The target is a methylated-DNA-[protein]-cysteine S-methyltransferase DNA binding domain-containing protein from Agaricomycotina.

Target sequence, possibly a single domain: MGDVADLTAKTYELVRLIPLGMVTTYDTPVALLRAGHIAKLAGYPNYSRHVGNALKSLPPTSEIPWQRVISSKGLISPRGDQGQGVARQKDRLEQEGVEVETLAGTGGERVDLRRWGWFPEEVPEAVT

Starting minibinder: NLSEKERRERRKELIREFLLAQYRASKSNGEDIDRVVEVLDLLIKEFPDSPDRAIYERNKKLYLERKAAQ

Predicted structure:
């Protein structure tokens, strides 16, 4: 209980590091926590799923830049709300200057991770 | 002039400073925007041929727009 709350708080702080106008994936906070030797992470082998859930639980007005986290395929993740969350995230990213491509059919909304992706090897120690 | 290794380390230092400034700006209704812009200007000036130059310039524009909207 307390361990997941601590990891979640650290995850939100790592998400704040994502530069304005860039995106990353749900795996990035996990990799950064591992690089920071956060021992509690060993108890959570599927922590990237927790990252997704933690970000989806934030109110849309949160100052945490949740909009900058997408799937490893570059797709904005659906939220089971008939596309409202996807549209909101797309609008936020476009306001930041990120290009979002609407794929044909039910392919979804994609961001080119090669162009817009942020994948640091390390972050400032003060954040973690 | 700096060696290639020293330039690579300098770039890492400026990227670290950018991330810290950006992080602080995210927590303080934009009071640290000036520092973010300052570090981005250093990255652009010292590394004009960086493949990331367009990203630095776009971020600078976005932060300046945020400041002007305050």
């Amino acid at each position: 209980m307390g361990d997941v709350a601590d990891l979640t708080a650290k995850t939100y702080e790592l998400v704040r590091l994502i530069p304005l106008g860039m995106v990353t994936t749900y795996d990035t906070p996990v990799a950064l926590l591992r690089a920071g030797h956060i021992a509690k992470l060993a108890g959570y082998p599927n922590y990237s799923r927790h990252v997704g859930n933690a970000l989806k639980s934030l109110p849309p007005t949160s100052e945490i830049p949740w909009q900058r986290v997408i799937s490893s395929k570059g797709l904005i993740s659906p939220r089971g709300d008939q596309g409202q969350g996807v549209a909101r995230q797309k609008d936020r990213l476009e306001q930041e200057g990120v290009e979002v491509e609407t794929l044909a059919g039910t392919g979804g909304e994609r961001v080119d991770l090669r162009r817009w992706g942020w994948f640091p090897e390390e972050v400032p120690e003060a954040v973690t | 002039n700096l060696s290639e290794k020293e330039r690579r380390e300098r770039r890492k230092e400026l990227i670290r400073e950018f991330l810290l400034a950006q992080y602080r700006a995210s927590k303080s209704n934009g009071e640290d925007i000036d520092r973010v812009v300052e570090v981005l200007d250093l990255l652009i000036k010292e590394f004009p041929d960086s493949p990331d130059r367009a990203i630095y310039e776009r971020n600078k524009k976005l932060y300046l727009e945020r400041k002007a909207a305050q």

All structures and effects on binding here are a prediction model's best guesses, and none has been measured.

## Trial 1: lysine 27 to threonine

With binder lysine 27 changed to threonine, predicted affinity drops sharply. Lys27, on helix 1, forms a salt bridge with target Glu13 and lies against target Arg16. Threonine is short and neutral, so it probably can do neither, and the variant has no reliable binding position.

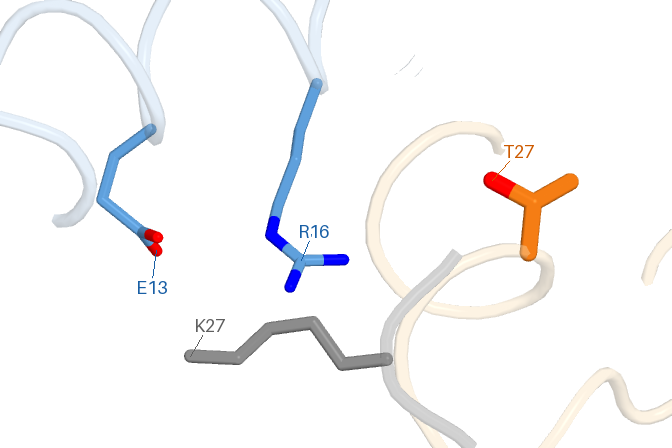
Lysine 27 (gray) to threonine (orange), overlaid on the earlier pose, with target Glu13 and Arg16 in blue. Throughout, dashed lines are the polar contacts of just the one model drawn; the text counts only contacts that most of the models share.

## Trial 2: lysine 27 to glutamate

As a result of changing lysine 27 to glutamate, expected affinity falls steeply, and the binder cannot be placed with confidence. Reversing the charge likely turns attraction to target Glu13 into repulsion, which nearby target Arg16 apparently cannot offset.

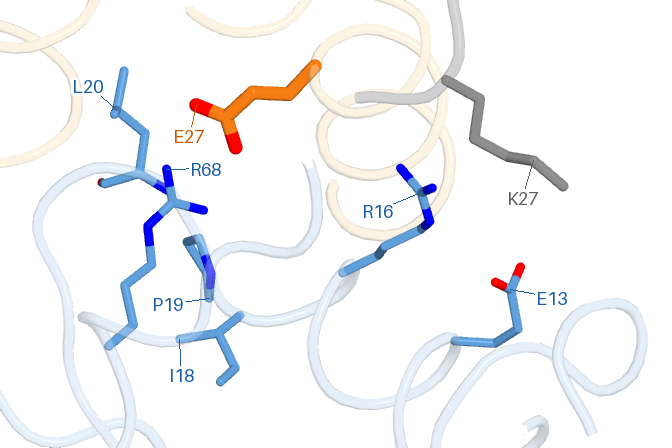
Lysine 27 to glutamate, overlaid on the earlier pose, with target residues including Glu13 and Arg16.

## Trial 3: glutamine 22 to phenylalanine

The substitution is glutamine 22 to phenylalanine, and the predicted outcome is a large decline in binding. Gln22, on helix 1, hydrogen-bonds to the backbone of target Arg16 and Leu17. A phenyl ring cannot replace those bonds and may be too bulky so near the target's main chain. No convincing complex emerges.

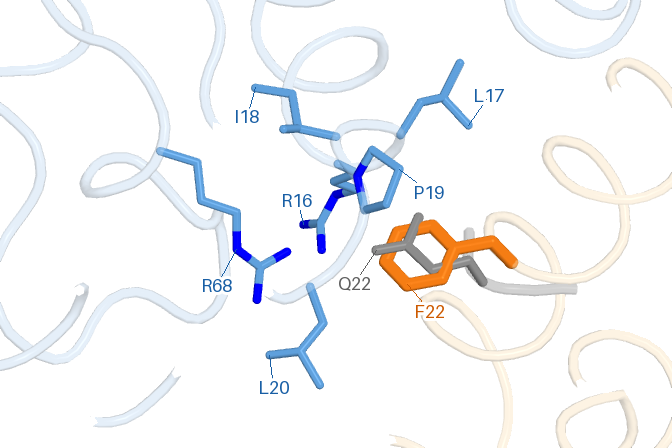
Glutamine 22 to phenylalanine, with target Arg16 through Leu20 and Arg68.

## Trial 4: glutamine 22 to isoleucine

The glutamine 22 to isoleucine variant's predicted affinity increases. Ile22 trades the backbone hydrogen bonds for packing against target Leu17 and Pro19, a nonpolar patch that plausibly suits a compact hydrophobic side chain.

Elsewhere, binder Arg16 gains a salt bridge with target Glu122, binder Tyr63 hydrogen-bonds to the backbone of target Leu20, and binder Leu62 exchanges contact with target Glu96 for Gly21. This design becomes the current lead.

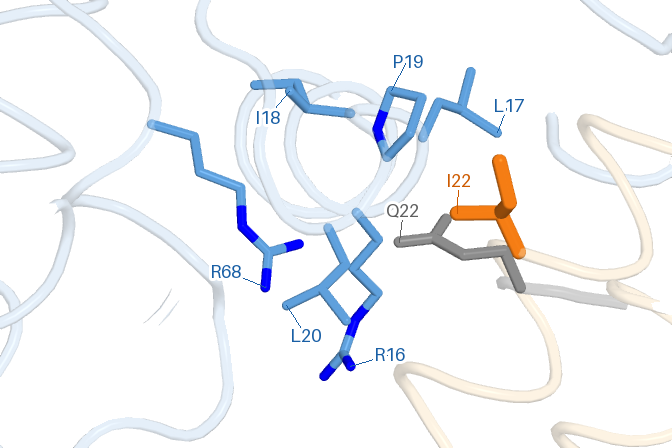
Glutamine 22 to isoleucine, with target Arg16 through Leu20 and Arg68.

## Trial 5: isoleucine 55 to valine

Changing isoleucine 55 to valine greatly lowers computed affinity. In the current lead, Ile55 on helix 3 rests against target Met22. Valine is one carbon smaller and might reach it less well, but the variant's placement is too uncertain to show why so small a change costs so much.

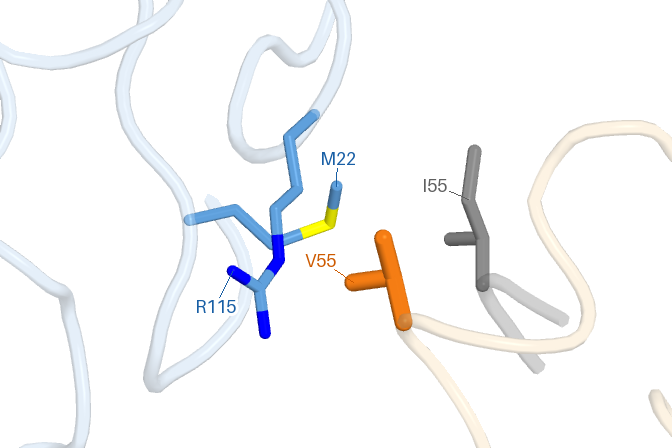
Isoleucine 55 to valine, overlaid on the earlier pose, with target Met22 and Arg115.

## Trial 6: serine 26 to threonine

Here the change is serine 26 to threonine, and modelled binding declines steeply. Ser26, on helix 1, sits against target Arg16 and hydrogen-bonds to it through both backbone and side chain. Threonine keeps the hydroxyl, yet the binder finds no dependable position. The extra methyl may crowd this close contact.

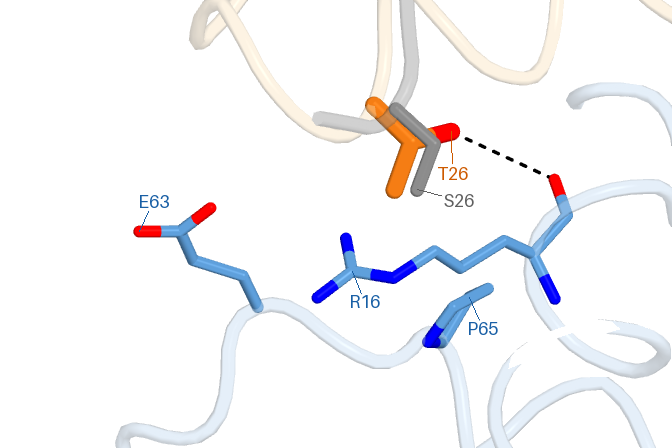
Serine 26 to threonine, with target Arg16, Glu63 and Pro65.

## Trial 7: isoleucine 22 to asparagine

The isoleucine 22 to asparagine variant's expected affinity decreases. Asn22 still touches target Pro19 but loses Leu17, and binder Leu62 loses target Gly21. A small polar amide seems to cover this nonpolar patch less well than isoleucine does.

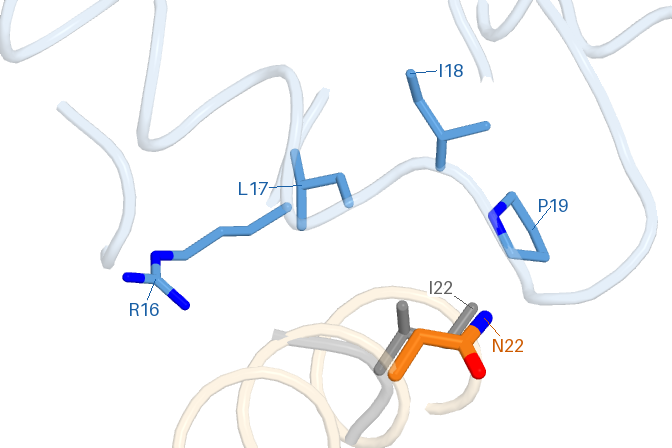
Isoleucine 22 to asparagine, with target Arg16 through Pro19.

## Trial 8: tyrosine 23 to glutamate

As a result of changing tyrosine 23 to glutamate, predicted affinity plunges. Tyr23, on helix 1, hydrogen-bonds to target Glu13 and packs among Glu13, Arg16, Leu17 and Val127. Glutamate removes the ring and would bring a negative charge near Glu13. Either could explain why no clear binding mode remains.

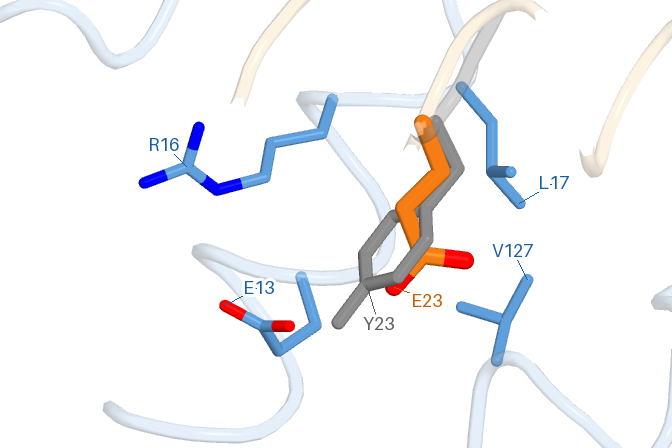
Tyrosine 23 to glutamate, overlaid on the earlier pose, with target Glu13, Arg16, Leu17 and Val127.

## Trial 9: lysine 12 to tyrosine

The substitution is lysine 12 to tyrosine, and the computed outcome is much weaker binding, with no trustworthy arrangement of the chains. Lys12, on helix 1, only grazes target Glu122, so direct contacts do not explain the loss. Longer-range charge attraction might contribute.

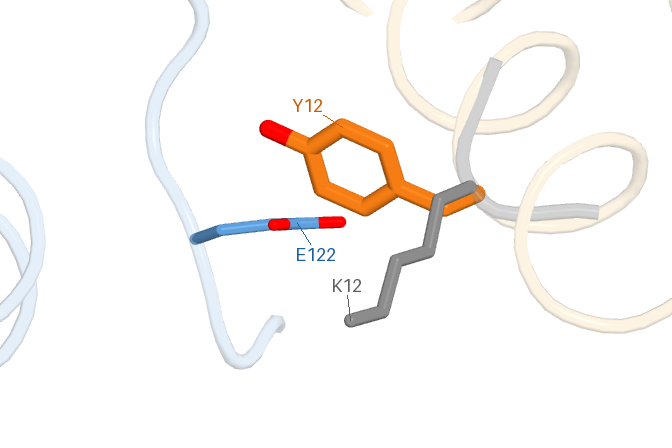
Lysine 12 to tyrosine, overlaid on the earlier pose, with target Glu122.

## Trial 10: leucine 62 to phenylalanine

The leucine 62 to phenylalanine variant's predicted affinity is far lower. Leu62, on helix 3, nestles against the target loop at Leu20 and Gly21. Phenylalanine is also hydrophobic, but its larger, rigid ring may not fit there, and the binder's position becomes uncertain.

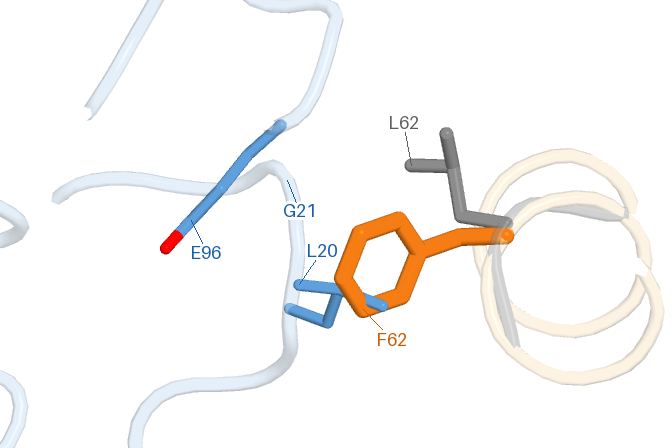
Leucine 62 to phenylalanine, overlaid on the earlier pose, with target Leu20, Gly21 and Glu96.

## Trial 11: isoleucine 22 to leucine

Changing isoleucine 22 to leucine sharply reduces modelled affinity and leaves no reliable complex. These side chains are isomers, so hydrophobicity alone is not enough. Isoleucine branches closer to the backbone, which may be what lets it fit against target Leu17 and Pro19.

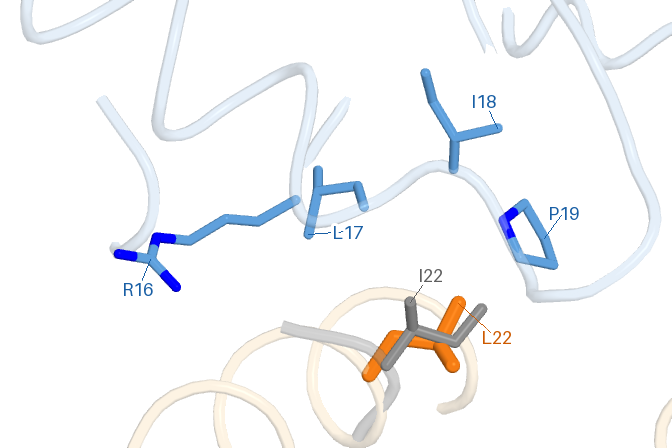
Isoleucine 22 to leucine, with target Arg16 through Pro19.

## Trial 12: arginine 58 to valine

The change is arginine 58 to valine, and the expected result is a large loss of binding. Arg58, on helix 3, lies against target Trp116. Arginine's long chain and flat, charged tip both suit an aromatic partner, while valine probably cannot reach. The variant does not dock convincingly.

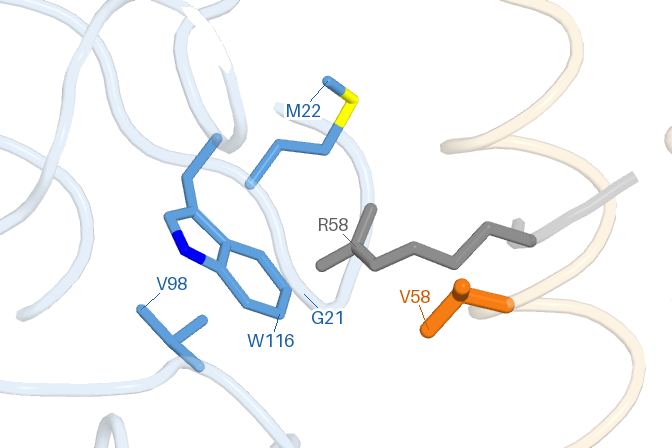
Arginine 58 to valine, overlaid on the earlier pose, with target Gly21, Met22, Val98 and Trp116.

## Trial 13: arginine 58 to leucine

The arginine 58 to leucine variant's computed affinity drops heavily, again without a well-defined complex. A longer hydrophobic side chain than valine is still no replacement, suggesting that the site beside target Trp116 needs arginine's reach or its guanidinium group.

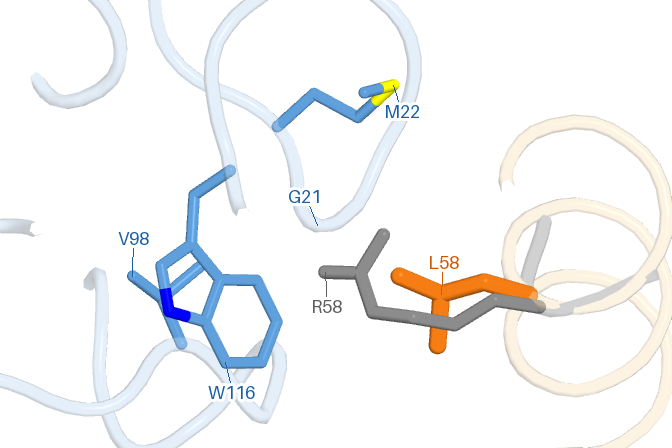
Arginine 58 to leucine, overlaid on the earlier pose, with target Gly21, Met22, Val98 and Trp116.

## Trial 14: phenylalanine 18 to valine

As a result of changing phenylalanine 18 to valine, predicted affinity decreases. Phe18, on helix 1, rests on target Pro19, and aromatic rings often pair well with proline. The variant binds in a different pose, with Val18 against target Lys10 and Leu14, so the ring probably helps set the binder's orientation.

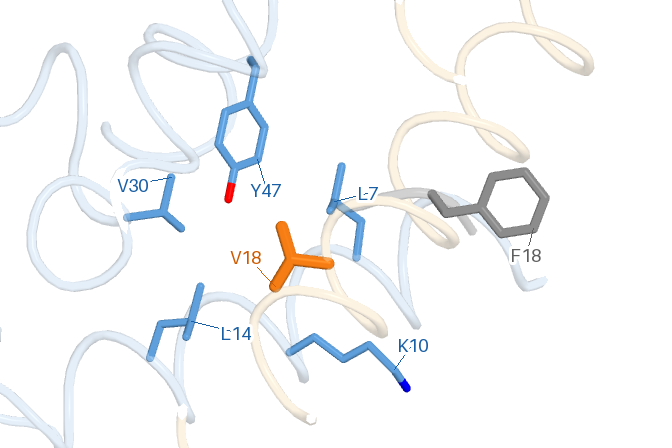
Phenylalanine 18 to valine, with the old binder overlaid on the new pose and target residues including Lys10 and Leu14.

## Trial 15: leucine 19 to glutamine

The substitution is leucine 19 to glutamine, and the predicted outcome is a large improvement in binding. Leu19, on helix 1, contacts target Trp118 and Pro124. Gln19 gives up Trp118, keeps Pro124 and hydrogen-bonds to the backbone of target Glu122. Loops often leave backbone groups unpaired, and satisfying one is a plausible source of the gain.

The gain comes even though binder Arg16 loses its salt bridge with target Glu122, binder Leu62 loses target Gly21, and binder Arg58 now lies near the like charge of target Arg115. The current lead now carries Gln19 and Ile22.

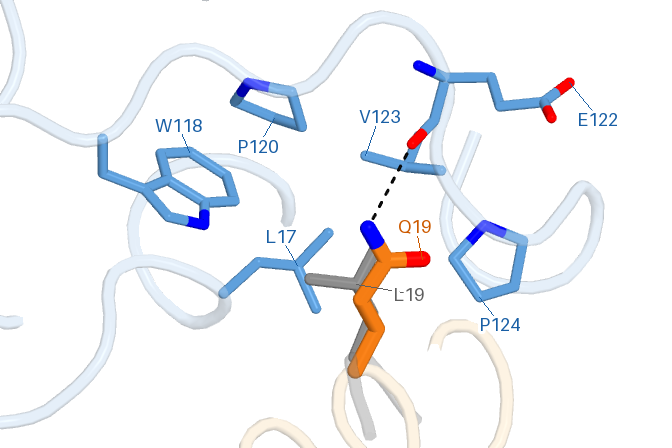
Leucine 19 to glutamine, with target residues including Trp118, Glu122 and Pro124.

## Trial 16: tyrosine 23 to glutamine

The tyrosine 23 to glutamine variant's expected affinity falls steeply, and its placement is unreliable. Glutamine is neutral and can hydrogen-bond, so charge repulsion is unlikely to be the whole story in trial 8. Both substitutions remove the ring, whose broad packing seems the important part.

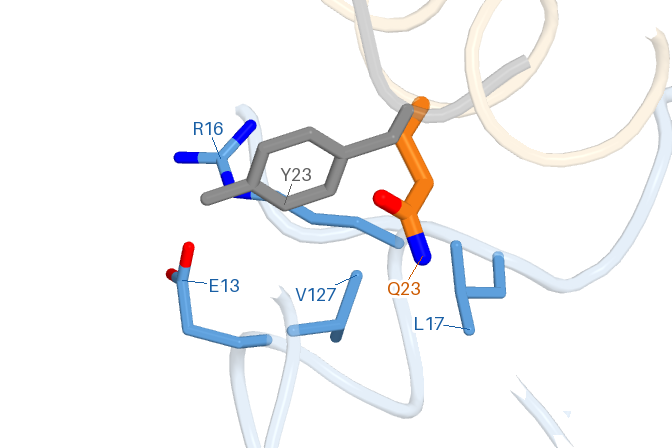
Tyrosine 23 to glutamine, overlaid on the earlier pose, with target Glu13, Arg16, Leu17 and Val127.

## Trial 17: isoleucine 55 to serine

Changing isoleucine 55 to serine raises predicted affinity. Ser55 loses target Met22 and has no consistent partner on the target, while binder Asn59 regains a hydrogen bond to the backbone of target Leu20 that the starting design had.

Helix 3 may settle differently, but smaller is not simply better, given the valine result. Valine was also tried before Gln19 was present, and the contacts do not resolve the difference. Ser55 joins Gln19 and Ile22 in the current lead.

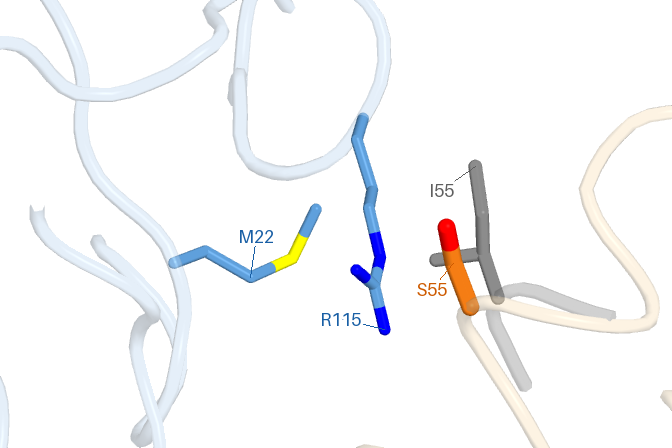
Isoleucine 55 to serine, with target Met22 and Arg115.

## Trial 18: serine 26 to leucine

The change is serine 26 to leucine, and modelled binding declines greatly. Leu26 still touches target Arg16 but makes none of serine's hydrogen bonds. Binder Tyr23 also loses target Val127, and binder Lys27 comes off target Arg16. Together with the threonine result, this suggests room for only a very small polar residue.

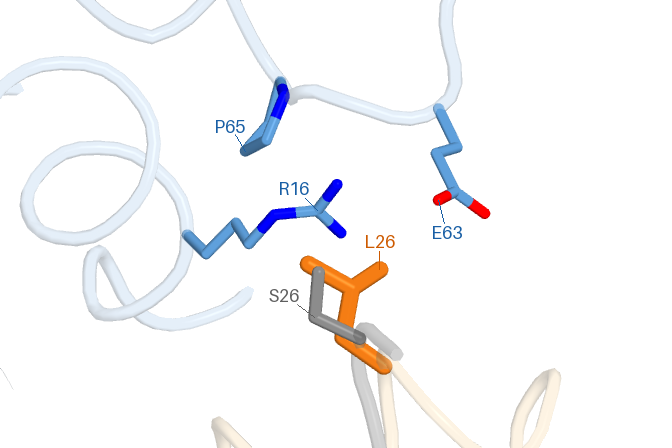
Serine 26 to leucine, with target Arg16, Glu63 and Pro65.

## Trial 19: glutamine 19 to leucine

The glutamine 19 to leucine variant's predicted affinity decreases sharply. In the current lead, Gln19 hydrogen-bonds to the backbone of target Glu122 and lies against Val123 and Pro124. Leucine's side chain cannot form that bond, which supports the reading of trial 15. The variant has no dependable pose, although Leu19 allowed one alongside Ile55, so the benefit of Ser55 may depend on Gln19.

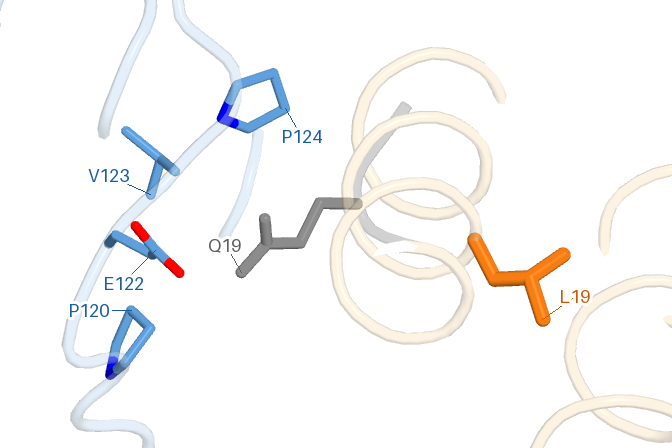
Glutamine 19 to leucine, overlaid on the earlier pose, with target Pro120, Glu122, Val123 and Pro124.

## What this target wants

The best design comes from trial 17 and combines leucine 19 to glutamine, glutamine 22 to isoleucine and isoleucine 55 to serine. It is predicted to bind far better than the starting design, with a confidently modelled interface.

Final sequence: NLSEKERRERRKELIREFQLAIYRASKSNGEDIDRVVEVLDLLIKEFPDSPDRASYERNKKLYLERKAAQ

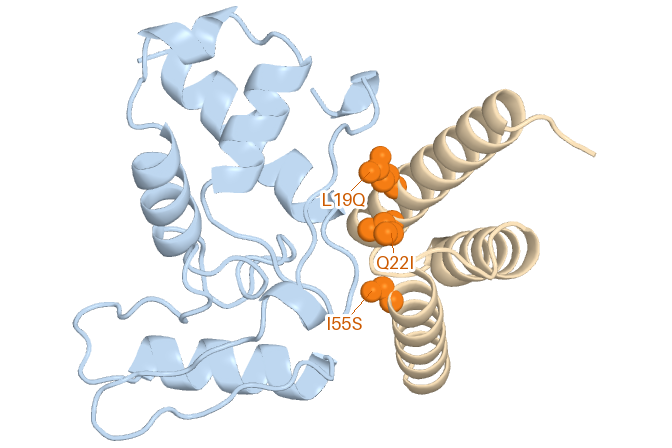
The final complex, with the target in pale blue, the binder in pale orange and the substituted side chains as orange spheres.

On binder helix 1, the predictions favor an aromatic ring at 18 against target Pro19, a glutamine at 19 that reaches the backbone of target Glu122, and isoleucine's particular shape at 22 against target Leu17 and Pro19. Around target Glu13 and Arg16, they favor tyrosine's ring at 23, a small serine at 26 and a positively charged lysine at 27.

On helix 3, they favor arginine at 58 against target Trp116, leucine at 62 against target Leu20, and serine at 55, at least alongside Gln19. Binder Asn59 and Tyr63 hydrogen-bond to the backbone of target Leu20, though neither position was varied.

The predictions argue against extra bulk at binder positions 26 and 62, removing the rings at 18 and 23, and giving up the long, positive side chains at 27 and 58 or, for less clear reasons, Lys12. Conservative substitutions deserve caution too: leucine at 22, threonine at 26 and valine at 55 each bring a large predicted loss.